The binder covers a largely helical patch of lactoylglutathione lyase from Bacillota, made up of a helical stretch near the N-terminus, the end of a second helix, and adjoining loops and strands. It is an antibody Fv. Nothing here has been measured: both the structures and the effects of edits are computed predictions.

Target sequence: MITGIHHVSMKCTAEEFPRVHAFYSELLGLPAEHEWNGGVMYRCGNCLIEIFNDQPGIREKGAVRHFAFCCDTVDETVKKLEEAGYECFVAPKEIILDSKPEVRARIAFVKGPVGEEIELFDEH

Starting design: VH: QVQLLQSGAELVRPGASVTLSCKASGYNFTVFLIHWVKQTPVRGLDWIGAFFPYDGSSASNQKVKGRAILTADKSSSTAYMELRSLTSEDSAVYYCTRDLFVGGSDVWGTGTTVTVSS VL: DVLMTQTPLSLPVSLGGQASISCRSSQSIDKDSYLTTLEWYLQKPGQSPKLLIYKISNRASGVPDRFSGSGSGTDFTLKISRVETEDLGVYYCFQNNYWRSTFGGGTKLEIK

A model of the two together, with the target as the first chain:
């Protein structure tokens, strides 16, 4: 029985890794829970962000468009990331998804240190 | 307050070595890059090398390759640059600075003057 | 290594005037590149360098809006729209790929 998503995995080069580590561990505040030669898993609640630093990832967009963090401080997080130089390409805004049941949220999108698209999502 | 406190002035002989220190405070020392930068009146600012305290990786420019050794002590949040086989060309002010990566080098040390004199 | 050619070497200006400093790189720098970026620093007399501009055009905290950075590819410009005495010093562009970075030669901004 599937019980959740264990991790999302990404690749970067060794030269990119310091920036990636600073972004996830310091700017997003996700602890480096599992560390090995060539990679790290950062804890985010019940999920891990896995980074391998041994080769560039595929940068073209495919069927996976982005991933979203649960975030109760969307505007503050965007401000912090922008002050650190990261692009916010969808500014904080309220959305209503006309689904059953309906979803109401405050959201934003930022571009991560290796071009990954990240949504911040505060569901009401 | 984020601060980088650098060691005091050094007067050294040609052929000797010197170790410069850069003590960080007010932030997580391991997560950002440290640059070392040389300054002379003739050439201005000249990038020497970088050190990543998290994993100890480093690089340096070709002018000092093999003579500059970049290290750190995580427990004291202190970065070090050892410069070996000194000549008069090494007389300069040496800065350390914290690089936020995308956000740039936002905090600089006050500099350490090294004078190489016989 | 990336060469950074900075012009002019000396830039006399009147108080309240405009200044424009050029920096050219030997290799292209892309704003969205995760490998390299372009930064501007000011060193006032007797002080450590200070970050002015990161990522080509972003002003650092506390930097007045009369400073602006621009450029793409290999050509980059720092403009100062209303020069004040506190702006005097040496300006440096900096190509930063984190592991093999290069300063420009500097531009001394001085009052006529």
């Amino acid at each position: 029985m599937i019980t959740g998503i264990h991790h999302v995995s990404m690749k970067c080069t060794a030269e990119e890794f310091p920036r990636v580590h600073a972004f996830y561990s310091e700017l997003l505040g996700l602890p480096a829970e599992h560390e090995w030669n060539g990679g790290v898993m950062y804890r985010c609640g019940n999920c891990l962000i896995e980074i391998f630093n041994d080769q560039p990832g595929i940068r073209e967009k495919g069927a996976v468009r982005h991933f979203a963090f649960c975030c109760d401080t969307v505007d503050e997080t965007v401000k912090k990331l922008e002050e650190a130089g990261y692009e916010c390409f969808v500014a904080p805004k309220e959305i209503i998804l006309d689904s059953k049941p309906e979803v109401r949220a405050r959201i934003a999108f930022v571009k991560g240190p290796v071009g990954e698209e990240i949504e911040l999502f505060d569901e009401h | 307050q984020v601060q980088l406190l650098q060691s005091g002035a050094e007067l050294v002989r040609p052929g000797a070595s010197v170790t410069l220190s850069c003590k960080a405070s007010g932030y997580n020392f391991t997560v950002f890059l440290i640059h070392w930068v040389k300054q002379t009146p003739v050439r201005g600012l000249d990038w020497i090398g970088a050190f990543f305290p998290y994993d100890g990786s480093s690089a340096s420019n070709q002018k000092v390759k093999g003579r500059a050794i970049l290290t750190a002590d995580k427990s004291s949040s202190t970065a070090y640059m050892e410069l070996r086989s000194l000549t008069s060309e090494d007389s300069a002010v040496y800065y350390c600075t914290r690089d936020l990566f995308v956000g740039g080098s936002d905090v600089w040390g006050t500099g350490t003057t090294v004078t190489v004199s016989s | 290594d990336v060469l950074m050619t900075q012009t002019p070497l000396s830039l006399p200006v009147s108080l309240g005037g405009q200044a424009s400093i050029s920096c050219r790189s030997s290799q292209s720098i892309d704003k969205d590149s995760y490998l390299t970026t372009l930064e501007w620093y000011l060193q006032k007399p007797g002080q450590s360098p200070k970050l002015l501009i990161y990522k080509i055009s972003n002003r650092a905290s506390g930097v007045p809006d009369r400073f602006s950075g621009s450029g793409s590819g290999t050509d980059f410009t720092l403009k100062i729209s209303r020069v004040e005495t506190e702006d005097l010093g040496v300006y440096y562009c900096f190509q930063n790929n984190y592991w093999r970075s290069t300063f420009g030669g500097g531009t001394k901004l001085e009052i006529k």

Binder residues carry H: for the heavy chain or L: for the light chain, and target residues have no prefix. Numbering runs sequentially along each chain and follows no antibody scheme.

## Step 1: L:D32→R and L:Y34→H

In CDR-L1, L:D32 sits near the like-charged E87, and the backbone of L:Y34 hydrogen-bonds to R19. The double mutant should bind the target less avidly than the starting design, which remains the running best.

L:R32 finds no stable partner. L:H34 keeps the R19 bond, adds one to the P113 backbone and touches V114 and G115. These added contacts do not explain the decline, and neither edit can be blamed alone.

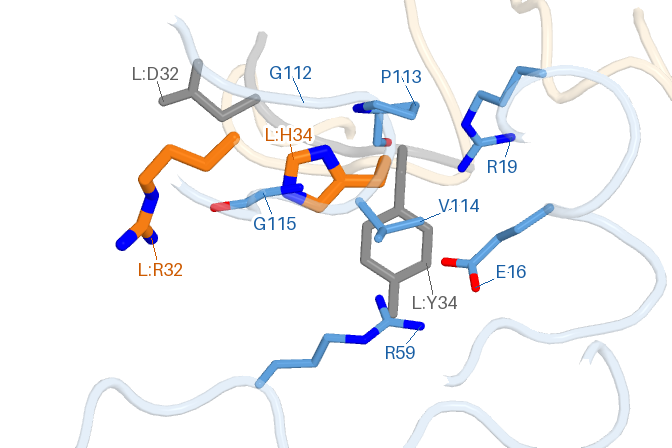
L:D32→R and L:Y34→H near R19, R59, P113, V114 and G115, with old side chains gray, new ones orange and target residues blue. Only one of the repeated predictions is pictured each time, with dashes for its possible hydrogen bonds; some don't hold up in repeat predictions, and the text doesn't count them.

## Step 2: H:S57→I

H:S57, in CDR-H2, makes no lasting contact with the target. Once isoleucine is introduced, the predicted interaction persists essentially unaltered, and serine stays. The larger side chain does not engage the target either, which probably explains the indifference.

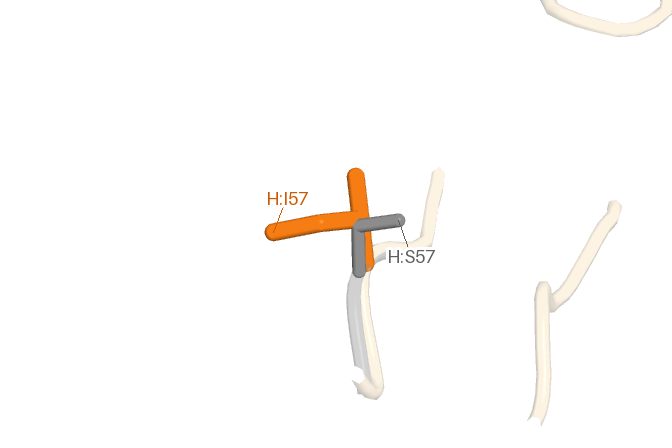
H:S57→I, with no target residue close enough to draw.

## Step 3: L:Y54→L

The framework residue L:Y54 rests against G85. With leucine here, predicted binding is probably indistinguishable from the running best, so the edit is dropped. Leucine only grazes G85, suggesting that the ring's contact contributes little.

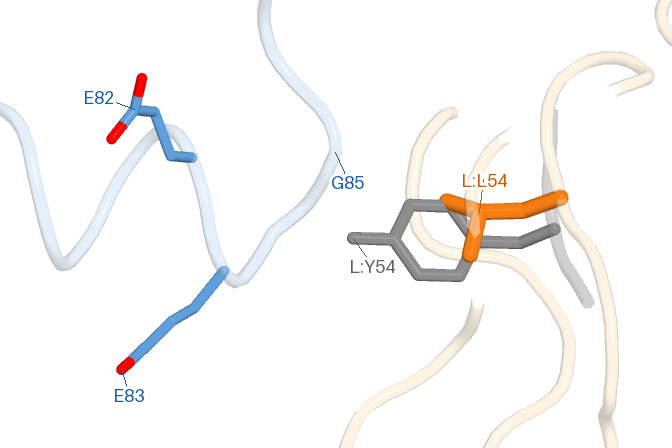
L:Y54→L beside E82, E83 and G85.

## Step 4: L:K55→E

L:K55, in CDR-L2, hydrogen-bonds to the G85 backbone. The glutamate mutant is expected to bind less avidly than the running best and is set aside.

Glutamate hardly reaches G85. Elsewhere H:F52 loses F17 and L:W99 loses P18, while H:V31 gains A22. A carboxylate cannot donate a hydrogen bond to a backbone carbonyl, and the nearby E87 may also repel it.

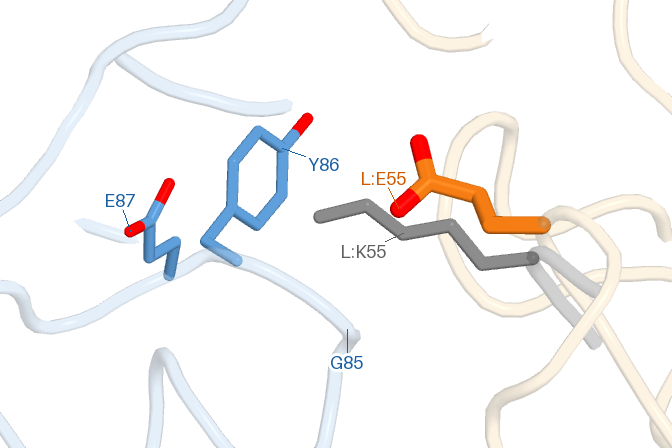
L:K55→E beside G85, Y86 and E87.

## Step 5: H:V102→D

H:V102, in CDR-H3, lies against G85 and Y86. Once aspartate is introduced, the modelled interaction weakens, so valine stays.

Aspartate keeps both contacts and forms a salt bridge with R19. The likely cost is stripping water from a charge placed against Y86, which the salt bridge may not repay.

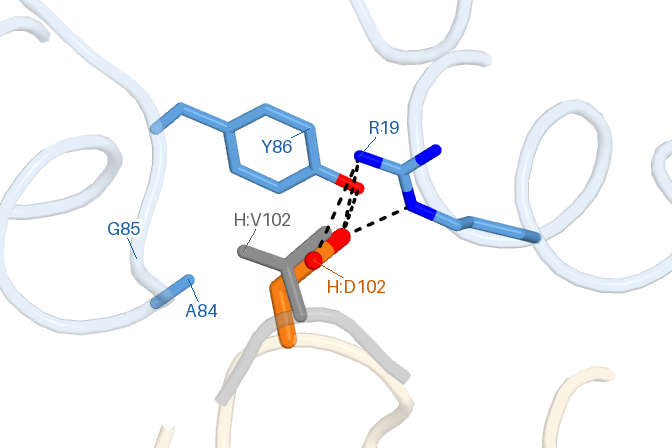
H:V102→D among R19, A84, G85 and Y86.

## Step 6: H:F101→Y

H:F101, also in CDR-H3, covers P18, R19 and A22 on the N-terminal helix. The prediction for tyrosine is tighter binding than the running best, and the edit is carried forward.

The ring touches the same residues, while H:V31 trades H21 for A22. The hydroxyl may suit this partly polar surface, but no new hydrogen bond appears to explain the gain.

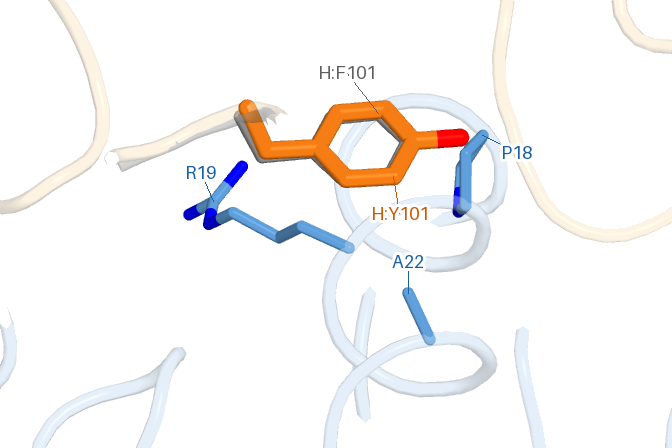
H:F101→Y against P18, R19 and A22.

## Step 7: H:Y54→F

H:Y54, in CDR-H2, contacts F17, H21 and E35, and hydrogen-bonds to the last. The phenylalanine mutant should bind about as the running best does, so tyrosine is retained.

Phenylalanine loses the hydrogen bond but keeps the packing and reaches V40, while L:Y34 adds contacts with R19, K111 and G112. Either the ring matters more than its hydroxyl, or these gains offset the loss.

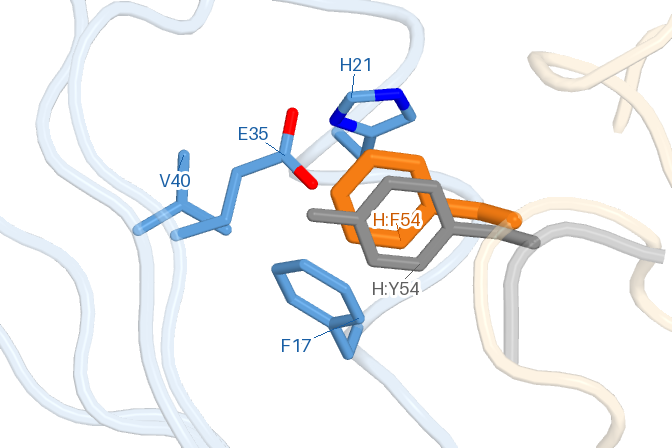
H:Y54→F with F17, H21, E35 and V40.

## Step 8: L:Y34→G

L:Y34 now leans on K111 and P113, with its backbone still bonded to R19. Once glycine is introduced, the computed interaction strengthens, and this design becomes the running best.

Glycine has no persistent contact of its own, but L:L35 settles against R19 and P113, and H:V102 reaches R19. Removing the ring, or freeing the backbone, plausibly lets these residues fit more closely.

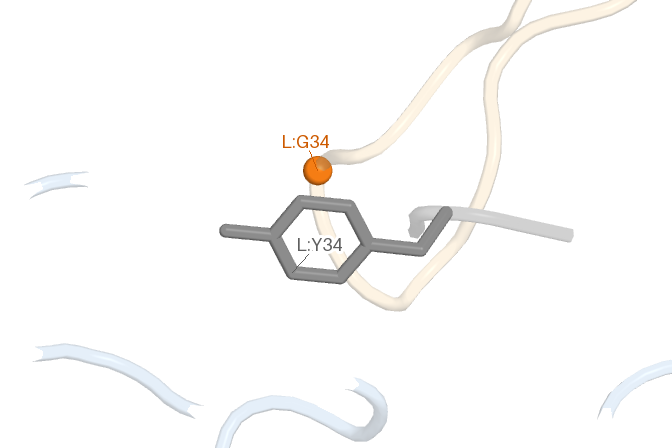
L:Y34→G, with the old binder laid onto the new pose and no target residue near enough to draw.

## Step 9: H:Y101→F

This edit takes the hydroxyl back off the ring lying over P18, R19 and A22. The reversion is predicted to be far looser than the running best, which keeps its tyrosine.

Phenylalanine touches the same residues, yet R19 loses its contact with H:V102 and a hydrogen bond from L:Y98. H:N28 gains a bond to E26. Together with step 6, this suggests that the hydroxyl helps indirectly, perhaps by organizing the residues around R19.

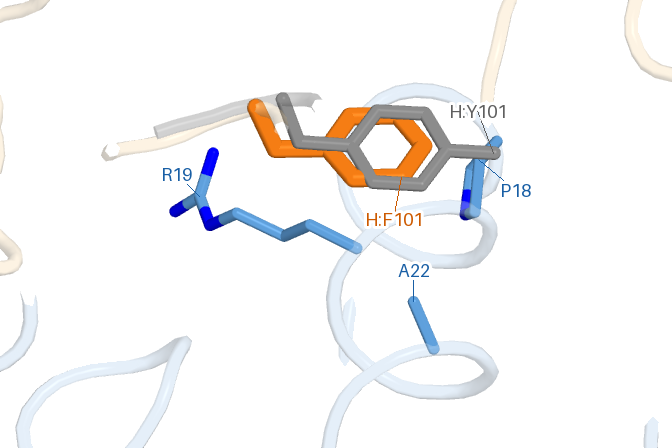
H:Y101→F against P18, R19 and A22.

## Step 10: L:D32→Y and L:K55→H

L:D32 now just brushes R59, and L:K55 still bonds to the G85 backbone. The double mutant should bind far less avidly than the running best and is discarded.

L:Y32 lies against R59, but L:H55 loses the G85 bond and H:V102 leaves R19. Histidine may be too short to replace lysine. That would agree with step 4, though the paired edits cannot be separated.

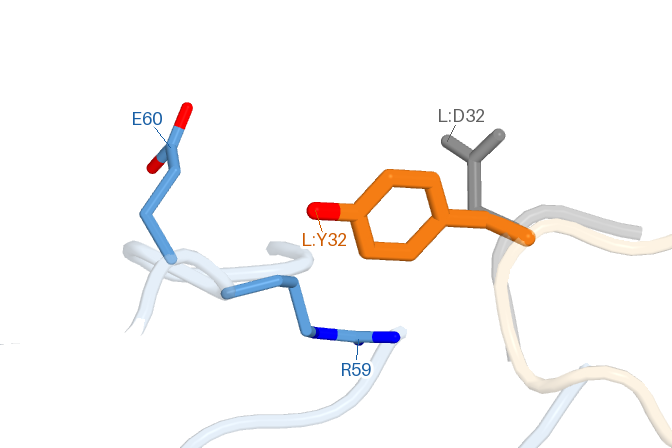
L:D32→Y beside R59 and E60.

## Step 11: L:W99→S

L:W99, in CDR-L3, covers E15 and P18 and hydrogen-bonds to the E15 backbone. Once serine is introduced, the predicted interaction stays much the same, and the edit is not adopted.

Serine scarcely meets E15. H:L33 picks up P18, while H:F32 loses A22, H:V102 loses R19 and L:Y98 loses its R19 bond. Despite its bulk, the tryptophan appears dispensable.

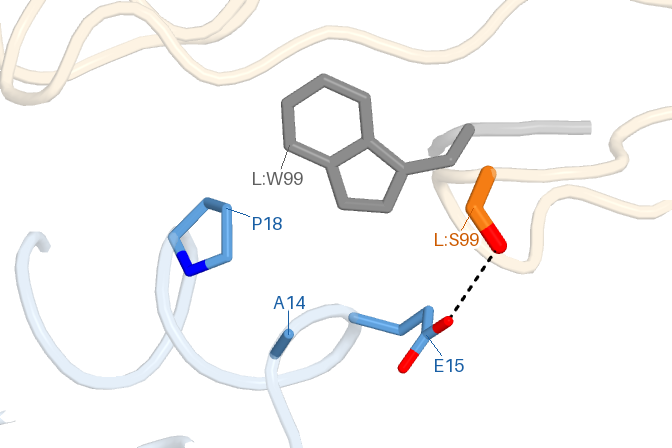
L:W99→S near A14, E15 and P18.

## Step 12: H:F32→Y and H:Y101→R

H:F32, in CDR-H1, touches A22 and E26, while H:Y101 spans P18, R19 and A22. The pair comes out far looser than the running best in prediction, and neither edit is kept.

H:Y32 preserves its contacts, but H:R101 loses A22. L:Y98 also leaves R19, and L:W99 loses its E15 bond. A positive charge beside R19 is a plausible cause, although arginine is not tested alone.

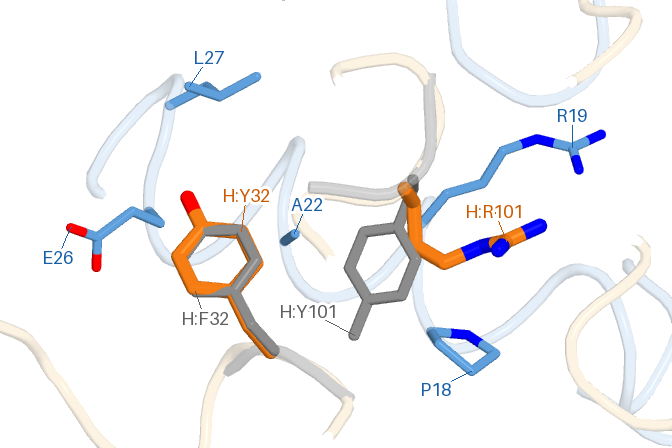
H:F32→Y and H:Y101→R with P18, R19, A22, E26 and L27.

## Step 13: H:G103→L and L:W99→Y

H:G103, in CDR-H3, only skims A84, and L:W99 holds E15 and P18. The double mutant should bind more avidly than the running best, and both edits are carried forward.

Leucine sits against A84, and tyrosine keeps E15 and P18 without the backbone bond. H:N28 bonds to E26 and H:L33 meets P18, while H:F32 leaves the helix and H:V102 leaves R19. Added nonpolar contact at A84 may help, but the credit belongs to the pair.

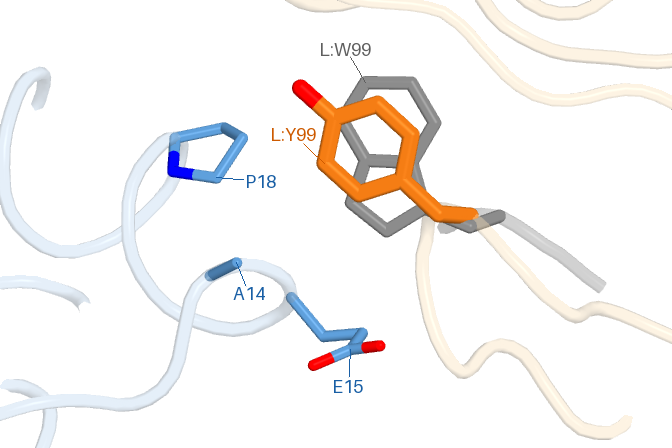
L:W99→Y near A14, E15 and P18.

## Step 14: H:L33→T and H:Y101→E

H:L33, in CDR-H1, touches P18, and H:Y101 still covers P18, R19 and A22. Once both edits are introduced, the modelled interaction weakens greatly, and the running best stands.

Threonine hydrogen-bonds to R19 and glutamate forms a salt bridge with it. However, both abandon P18, as does L:Y99, and H:E101 also loses A22. Polar pairing with R19 seems a poor exchange for nonpolar coverage of the helix, though the edits' separate effects are unknown.

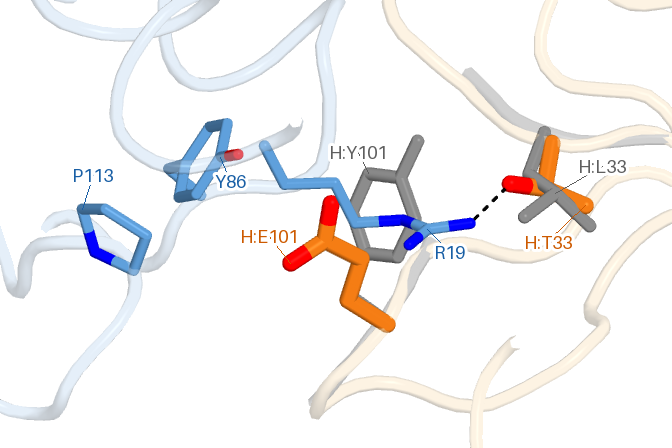
H:L33→T and H:Y101→E near R19, Y86 and P113, with the old binder laid onto the new pose.

## The resulting design

The best design overall comes from step 13. It carries H:F101→Y, H:G103→L, L:Y34→G and L:W99→Y, and is predicted to bind far better than the start, with a confidently modelled interface.

Final design: VH: QVQLLQSGAELVRPGASVTLSCKASGYNFTVFLIHWVKQTPVRGLDWIGAFFPYDGSSASNQKVKGRAILTADKSSSTAYMELRSLTSEDSAVYYCTRDLYVLGSDVWGTGTTVTVSS VL: DVLMTQTPLSLPVSLGGQASISCRSSQSIDKDSGLTTLEWYLQKPGQSPKLLIYKISNRASGVPDRFSGSGSGTDFTLKISRVETEDLGVYYCFQNNYYRSTFGGGTKLEIK

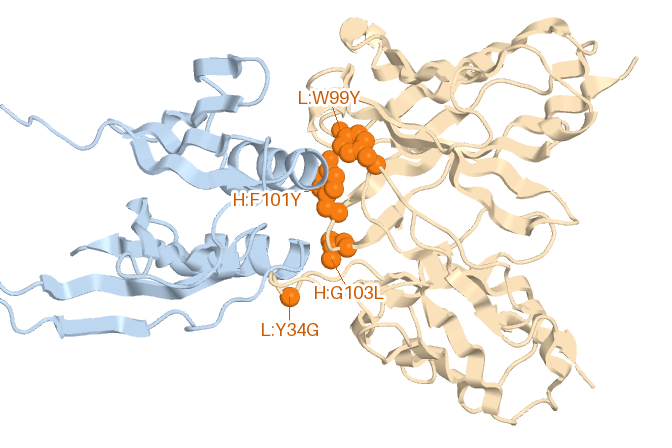
The final complex, with the target pale blue, the binder pale orange and side chains that differ from the start as orange spheres.

## What this target wants

The predictions favor aromatic coverage of the N-terminal helix, above all a tyrosine at H:101 over P18, R19 and A22. H:F52 and H:Y54 extend that coverage to F17 and H21, while L:Y98 and L:L35 surround R19. Around A84, G85 and Y86, they favor valine at H:102 and a long hydrogen-bond donor, lysine, at L:55. Leucine at H:103 is favored together with tyrosine at L:99, and glycine is preferred to tyrosine at L:34. The single edits tried at H:54, H:57, L:54 and L:99 make little difference.

The predictions disfavor losing the lysine's bond to G85 and placing charges in CDR-H3 beside R19. Every design with a charge at H:101 or H:102 fares worse, even when it gains a salt bridge.